# Side-chain changes in a minibinder against a carrier domain

The target is a carrier domain-containing protein from Pseudomonadota, and the sequence here may be just one domain of it. Its binding site spans helices and loops, with hydrophobic side chains bordered by acidic ones.

Target sequence: MDIPKELSSLLNEVLSLGGRASGFVAETPLLGSIPELDSMAVVTLITAMEERFGIVVDDDDIDGETFATFGSLAAFVQDKLGA

The starting binder, a helical miniprotein of 94 residues: SPYEREIRRLLRELRAEVREVAREVNREFEEEVERELAALERAGPGNAAALREFLHRIFRAVVRNIERHPRAYRQAFRLIIRILRVLPRMVRSQ

The two are predicted to dock like this:
């Protein structure tokens, strides 16, 4: 499974980015930089990640650093899958 | 409803966390949140649209500051998202 590629696809779907997430790299800032990533979008994205990757996102997992960049979000998904 | 009770409990926790942020780093954040709480109270308890707008505005305030002060805002970020995850259940239970 190509986690960055699947995550880009998910971001395009959830945030209605029209394909923009296909060009995201590890350093791409998300929270605070992508206006589509508002409060409800974070909630929707969490649910979508749980469904797409088969992971569980606990209360303790929810923080702004997780959503800071594309790379930090991808690393979070990889860590949950390896756990 | 049990969901409305849970949201009210989480709002009390958020207000307490906002005071902690004010003490540590950002009194202006507390003033902004108190203004928005007053607006939410005027719209009425359990008004889902007003609650959603309140959380949206406070979320934006958190995001403006969280990069510079990630620890100070971590719990406020979590509480906002937790309330938003409960909100659809309150709406469906009407």
């Amino acid at each position: 499974m190509d986690i960055p590629k699947e995550l880009s696809s998910l971001l395009n779907e959830v945030l209605s980015l029209g394909g923009r997430a296909s060009g995201f790299v590890a350093e791409t800032p998300l929270l605070g930089s992508i206006p589509e990533l508002d409060s409800m979008a974070v909630v929707t994205l969490i649910t979508a990640m749980e469904e797409r990757f088969g992971i569980v996102v606990d209360d303790d997992d929810i923080d702004g650093e997780t959503f800071a960049t594309f790379g930090s979000l991808a690393a979070f998904v990889q860590d949950k899958l390896g756990a | 409803s049990p969901y409305e009770r849970e949201i009210r409990r989480l709002l009390r926790e958020l207000r307490a966390e906002v005071r902690e942020v004010a003490r540590e780093v950002n009194r202006e954040f507390e003033e902004e949140v108190e203004r928005e709480l007053a607006a939410l109270e005027r719209a009425g308890p359990g008004n889902a649209a007003a609650l959603r707008e309140f959380l949206h505005r406070i979320f934006r305030a958190v995001v403006r500051n969280i990069e510079r002060h990630p620890r100070a805002y971590r719990q406020a970020f979590r509480l906002i998202i937790r309330i938003l995850r409960v909100l659809p259940r309150m709406v469906r239970s009407q």

The binder meets the site with its third and fourth helices. All structures and binding effects described here are computed predictions, not measurements.

## 1. His56→Asn + Arg78→Asn

In the starting binder, His56 on helix 3 grazes target Ser39. Arg78 on helix 4 rests against target Asp60 and hydrogen-bonds to the backbone of Asp60 and Ile62.

Predicted affinity increases, making this the running best. Asn56 hydrogen-bonds to target Ser39, and Asn78 to the target backbone at Asp59 and Ile62. Binder Arg52 also reaches target Met40, and binder Arg85 the backbone of target Val57. Short amides seem to suit these polar groups, though neither change is tested alone.

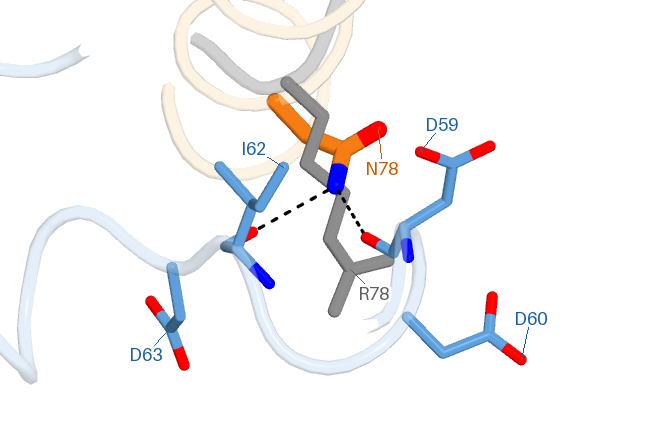
Arg78→Asn, with the old side chain in gray, the new one in orange, and target Asp59, Asp60, Ile62 and Asp63 in blue. Throughout, dashed lines are the polar contacts of just the one model drawn; the discussion ignores those that don't recur across predictions.

## 2. Pro70→Ala + Arg74→Lys

On binder helix 4, Pro70 lies against target Glu65, and Arg74 forms a salt bridge with target Asp63.

The pair is predicted to impair binding severely and is dropped. Ala70 and Lys74 keep the same partners, so the contacts do not explain the loss.

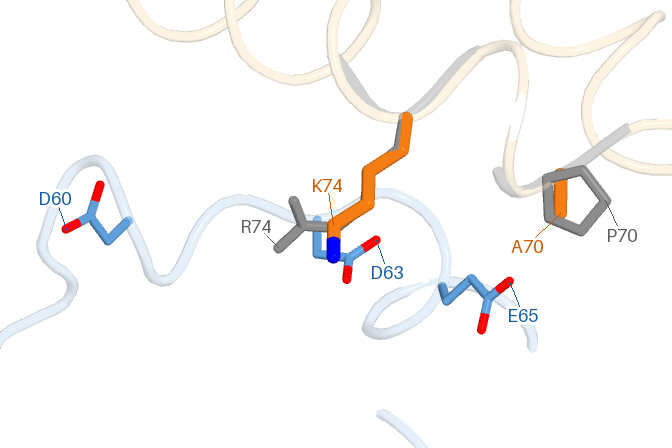
Pro70→Ala + Arg74→Lys beside target Asp60, Asp63 and Glu65.

## 3. Glu20→Lys + Leu84→Gly + Arg85→Ile

Binder Glu20, on helix 1, has no lasting target contact. On helix 4, Leu84 touches target Ser39, Met40 and Val43. Arg85 lies against target Val43 and Ile62, pairs with Glu50 and hydrogen-bonds to the Val57 backbone.

Predicted affinity increases, and all three changes carry forward. Gly84 only brushes the target, and Ile85 keeps just target Val43. Binder Phe59, Ile81 and Pro88 gain contacts with target Leu37, Ser39 and Met40, respectively, while Asn56 loses its hydrogen bond and Ile81 leaves target Val43. Removing leucine's bulk may let the helices settle differently, but the individual effects cannot be separated.

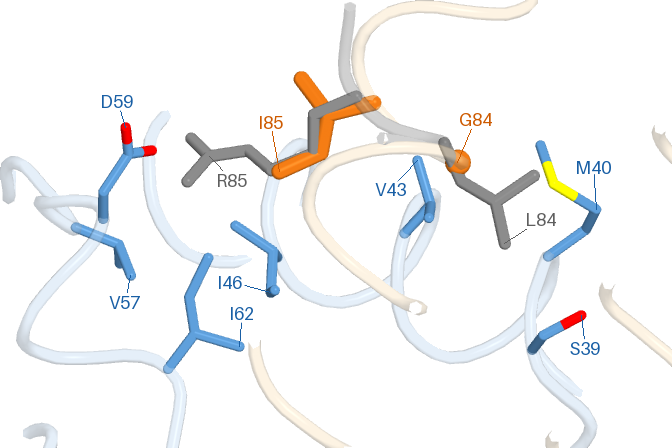
Leu84→Gly + Arg85→Ile among target Ser39, Met40, Val43, Val57 and Ile62.

## 4. Glu6→Arg + Arg52→Ile + Asn78→Gln

Binder Glu6, on helix 1, has no regular target partner. Arg52, on helix 3, touches target Met40, and Asn78 bonds to the target backbone at Asp59 and Ile62.

Predicted affinity decreases sharply, so the running best stands. Arg6 forms salt bridges with target Asp58 and Asp59, Ile52 skims Met40, and Gln78 lies against target Asp63 and Gly64 without the backbone bonds. The binder shifts, and its Phe59, Val63 and Pro70 lose contacts. The new charge pairs or the longer amide may pull it out of register.

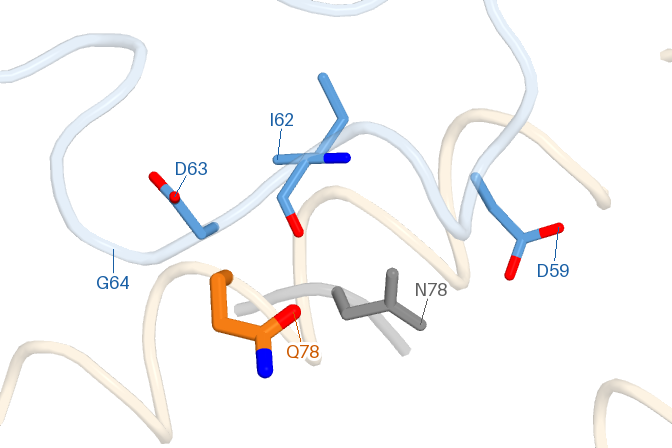
Asn78→Gln near target Asp59, Ile62, Asp63 and Gly64.

## 5. Phe59→Arg + Val63→Leu + Arg74→Asn

On binder helix 3, Phe59 nestles among target Leu31, Leu37, Asp38, Ser39 and Val42, and Val63 also meets Leu31. Binder Arg74 pairs with target Asp63 and Glu65.

These changes are predicted to impair binding greatly, and none is kept. No reliable bound arrangement emerges. Placing a charge in phenylalanine's largely hydrophobic niche is a plausible cause, as is losing the Arg74 salt bridges.

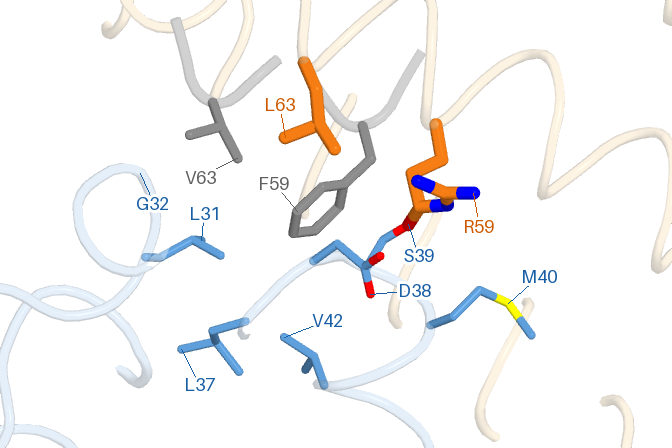
Phe59→Arg + Val63→Leu with target Leu31, Leu37, Asp38, Ser39 and Val42.

## 6. Phe77→Leu + Arg82→Glu

On binder helix 4, Phe77 contacts target Leu31, Ile62, Asp63, Gly64 and Phe67, while Arg82 forms a salt bridge with target Asp59.

A large decrease in predicted affinity rules this design out. The binder cannot be placed with confidence. Leucine probably fills less of the ring's space, and glutamate may repel target Asp59.

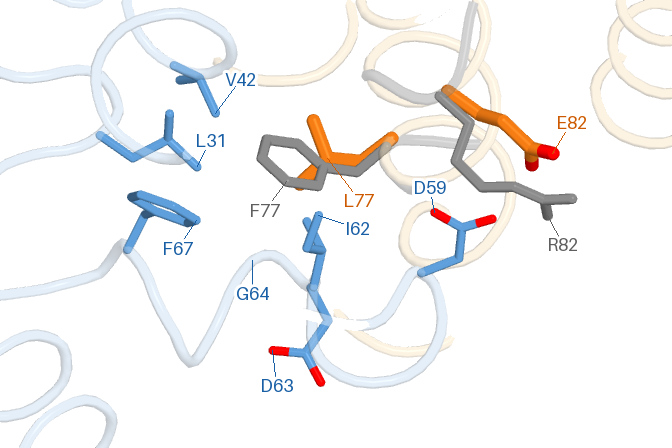
Phe77→Leu + Arg82→Glu with target Leu31, Asp59, Ile62 and Phe67.

## 7. Ala22→Gly + Ile85→Arg

Binder Ala22, on helix 1, makes no persistent target contact, and Ile85 touches only target Val43.

The pair is predicted to improve binding and gives a new running best. The restored Arg85 lies along target Val43 and Ile62, forms salt bridges with Glu50 and Asp59, and hydrogen-bonds to the Val57 backbone. Its long stem and charged tip likely suit this mixed surface, although Gly22 may contribute. This suggests that design 3 gains despite losing the arginine.

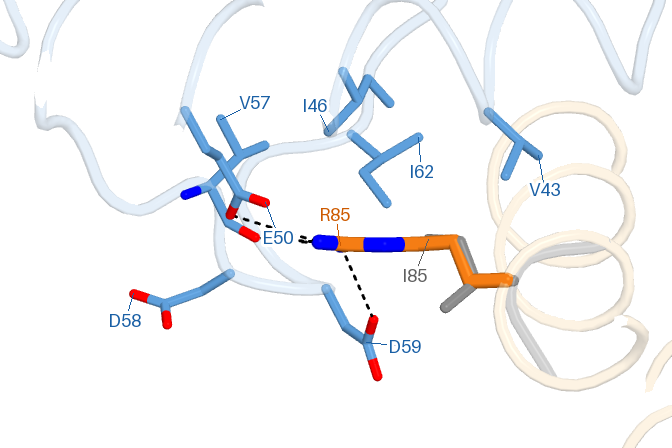
Ile85→Arg among target Val43, Glu50, Val57, Asp59 and Ile62.

## 8. Asn56→Leu + Phe59→Tyr + Arg85→Trp

In the running best, Asn56 touches target Asp38 and again hydrogen-bonds to Ser39. Binder Phe59 sits between target Leu31 and Val42, and Arg85 bridges target Glu50 and Asp59.

Predicted affinity decreases steeply, and the changes are discarded. Leu56 keeps only target Asp38, and Trp85 only Val43. Tyr59 retains the ring's contacts and adds a hydrogen bond to the backbone of target Leu37. The polar losses at binder positions 56 and 85 offer the likeliest explanation.

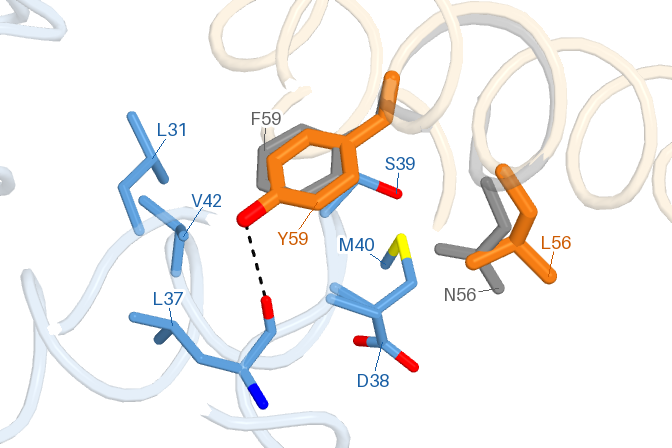
Asn56→Leu + Phe59→Tyr beside target Leu31, Leu37, Asp38 and Ser39.

## 9. Leu55→Val + Ile81→Ser

Binder Leu55, on helix 3, lightly touches target Ser39 and Met40. Ile81, on helix 4, presses against target Ser39, Val42 and Ile62.

The smaller side chains are predicted to impair binding markedly and are not retained. Val55 grazes target Ser39, and Ser81 hardly reaches target Val43 and Ile62. A small polar serine probably leaves this hydrophobic patch poorly covered, though valine may also disturb helix 3.

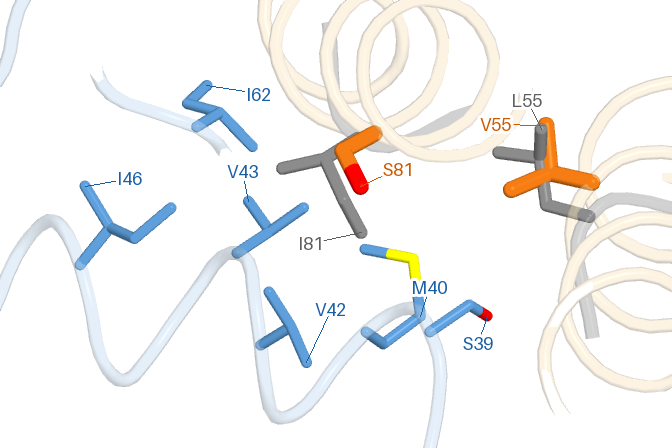
Leu55→Val + Ile81→Ser near target Ser39, Val42, Val43 and Ile62.

## 10. Pro2→Asp + Asn78→Arg + Arg85→Ile

Binder Pro2, on helix 1, has no stable target contact. Asn78 bonds to the target backbone at Asp59 and Ile62, and Arg85 pairs with target Glu50 and Asp59.

Predicted affinity decreases, leaving the running best in place. Arg78 keeps the backbone bonds and adds another at target Asp60, but Ile85 holds only target Val43. Losing the polar network of Arg85 may outweigh anything Arg78 adds.

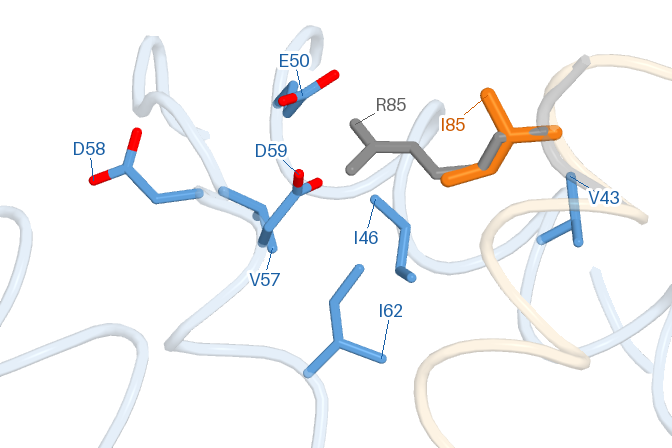
Arg85→Ile with target Val43, Glu50, Val57, Asp59 and Ile62.

## 11. Asn56→Asp + Arg82→Met

Binder Asn56 sits against target Asp38 while bonding to Ser39, and binder Arg82 pairs with target Asp59.

This combination is predicted to impair binding and is set aside. Asp56 loses the hydrogen bonds and brings a negative charge close to target Asp38. Met82 still touches target Asp59 but cannot form a salt bridge. Both changes likely worsen the match to an acidic surface.

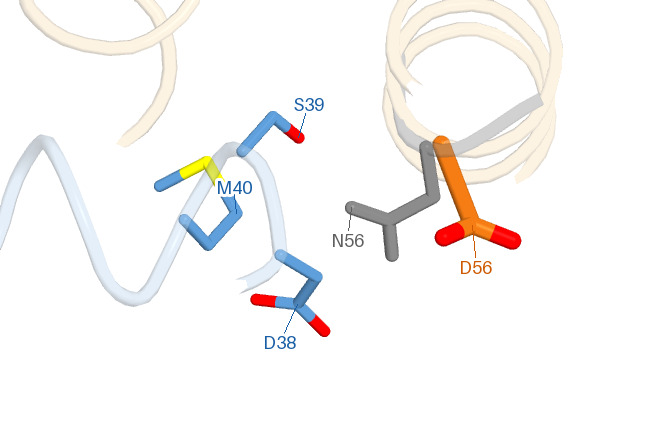
Asn56→Asp beside target Asp38, Ser39 and Met40.

## 12. Arg60→Ala + Leu87→His + Pro88→Ala

Neither Arg60 on binder helix 3 nor Leu87 on helix 4 consistently meets the target. Pro88 rests on target Met40.

Predicted affinity is about the same, and the running best stays. His87 brushes target Met40, Ala88 brushes target Val43, and binder Arg52 settles against Met40. Contacts at this edge appear to be exchangeable.

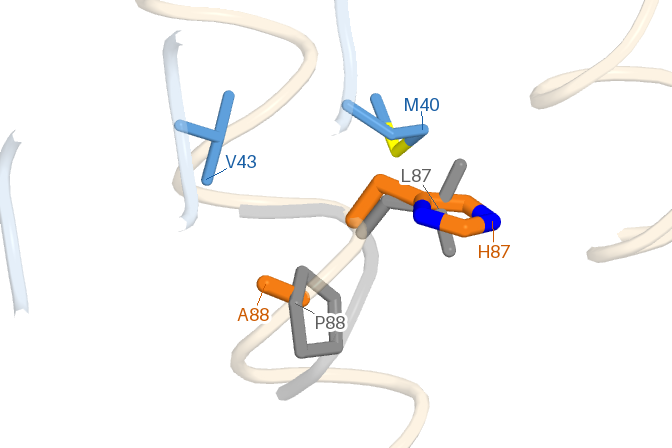
Leu87→His + Pro88→Ala near target Met40 and Val43.

## 13. Leu55→Glu + Arg85→His

Binder Leu55 skims target Ser39 and Met40, while Arg85 stretches past target Val43 and Ile62 to Glu50, Val57 and Asp59.

Predicted affinity decreases greatly, so neither change carries forward. Glu55 gains a hydrogen bond to target Ser39, but His85 retains only target Val43. Histidine is probably too short and too seldom charged to replace arginine, and an extra acid may be unwelcome at this site.

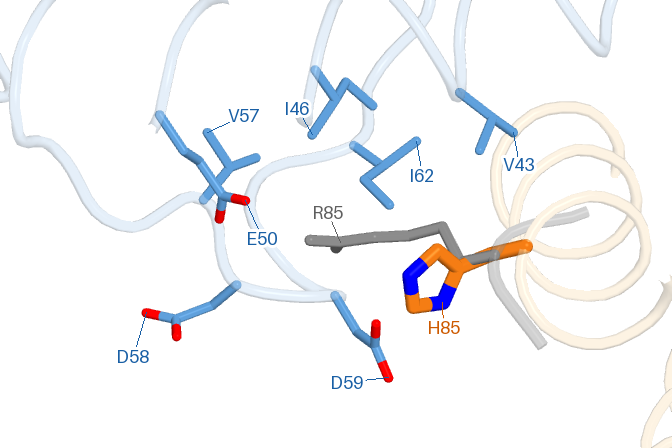
Arg85→His among target Val43, Glu50, Val57 and Asp59.

## 14. Glu31→Arg + Arg52→Ala

Binder Glu31, on helix 2, has no sustained target contact, and Arg52 now only grazes target Met40.

The changes leave predicted binding essentially unaltered and are not adopted. Neither new residue holds a contact with the target, suggesting that the light touch of Arg52 is dispensable.

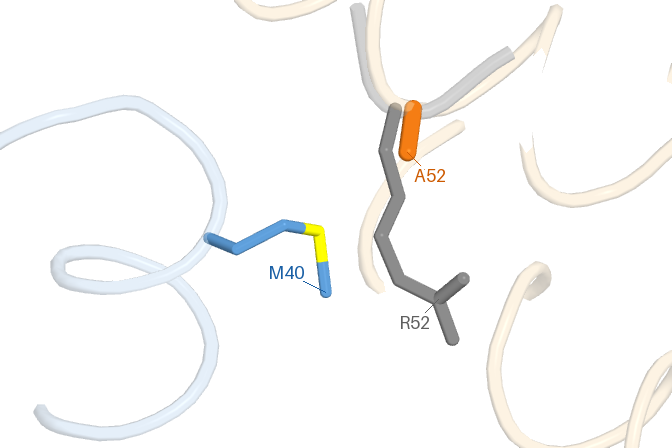
Arg52→Ala beside target Met40.

## 15. Asn56→Trp + Phe59→Arg

Binder Asn56 hydrogen-bonds to target Ser39. One helical turn away, Phe59 fills the niche lined by target Leu31, Leu37 and Val42.

Together the changes are predicted to impair binding severely, and the running best holds. As in design 5, which also carries Arg59, no dependable bound structure results. Arginine may be unsuited to the niche, and the bulky tryptophan could also crowd target Asp38 and Ser39.

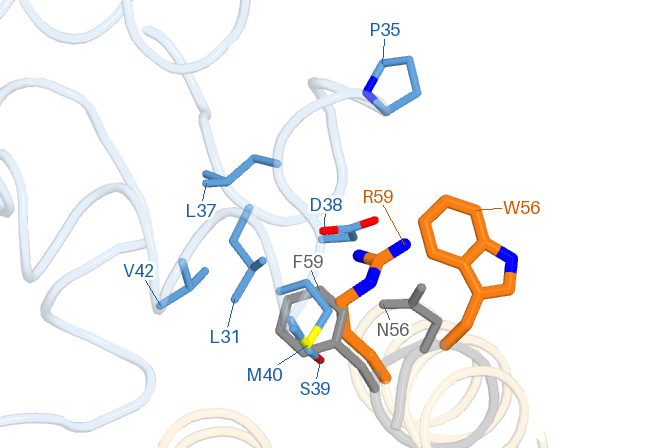
Asn56→Trp + Phe59→Arg with target Leu31, Leu37, Asp38, Ser39 and Val42.

## 16. Phe77→Tyr + Arg85→Tyr

Binder Phe77 sits among target Leu31, Ile62, Asp63, Gly64 and Phe67, and Arg85 bridges target Glu50 and Asp59.

Predicted affinity decreases sharply, and both changes are dropped. Tyr77 keeps only target Leu31 and Asp63, while Tyr85 touches only target Ile46. The added hydroxyl may fit poorly in the Phe77 pocket, and a neutral ring at position 85 cannot supply arginine's salt bridges.

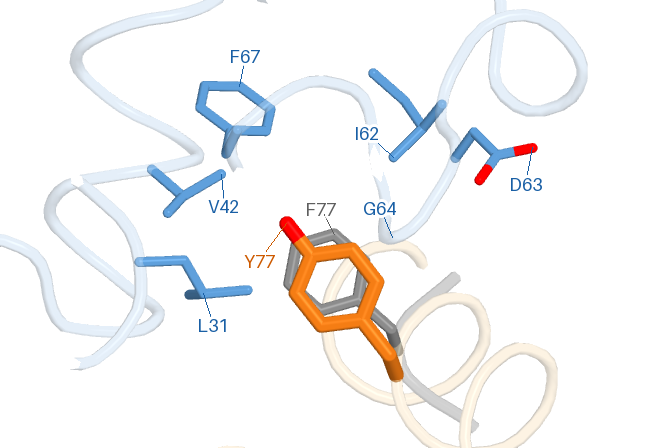
Phe77→Tyr among target Leu31, Ile62, Asp63, Gly64 and Phe67.

## The best design

Design 7 is the best overall, with a predicted affinity far above that of the starting binder. It differs from the start by Glu20→Lys + Ala22→Gly + His56→Asn + Arg78→Asn + Leu84→Gly.

Final sequence: SPYEREIRRLLRELRAEVRKVGREVNREFEEEVERELAALERAGPGNAAALREFLNRIFRAVVRNIERHPRAYRQAFNLIIRIGRVLPRMVRSQ

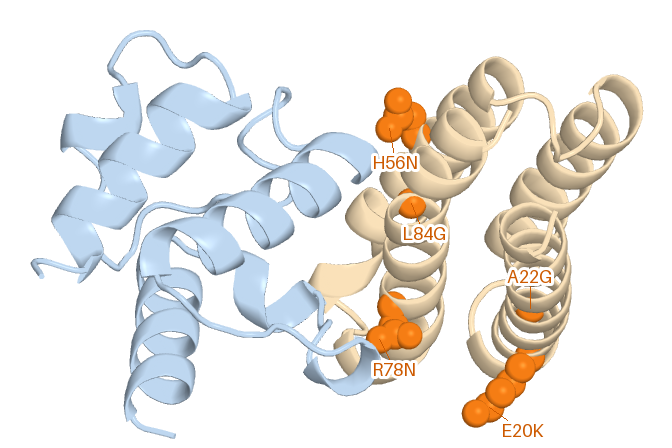
The final complex, with the target in pale blue, the binder in pale orange, and side chains that differ from the start as orange spheres.

## What this target wants from a binder

Because the changes come in groups, each positional preference is an inference. The predictions favor a hydrophobic center on binder helices 3 and 4: Phe59 against target Leu31, Leu37 and Val42, Phe77 against target Leu31, Ile62 and Phe67, and Ile81 against target Val42 and Ile62. A very small residue at binder position 84 may help this center settle.

Around it, they favor short, neutral hydrogen-bonding side chains, with Asn56 at target Ser39 and Asn78 at the target backbone of Asp59 and Ile62. They also favor arginines at binder positions 74, 82 and 85, facing the target's acids. Arg85 combines nonpolar contact, salt bridges and a backbone hydrogen bond, which none of its replacements reproduces. Binder positions 31, 52, 60, 87 and 88 appear tolerant.

The predictions argue against a charge at binder position 59, leucine or tyrosine at 77, a small polar residue at 81, acids at 56 or 82, bulky residues at 56, and rings at 85. Even conservative changes call for care: replacing Pro70 and Arg74 with alanine and lysine preserves their contacts yet greatly decreases predicted affinity.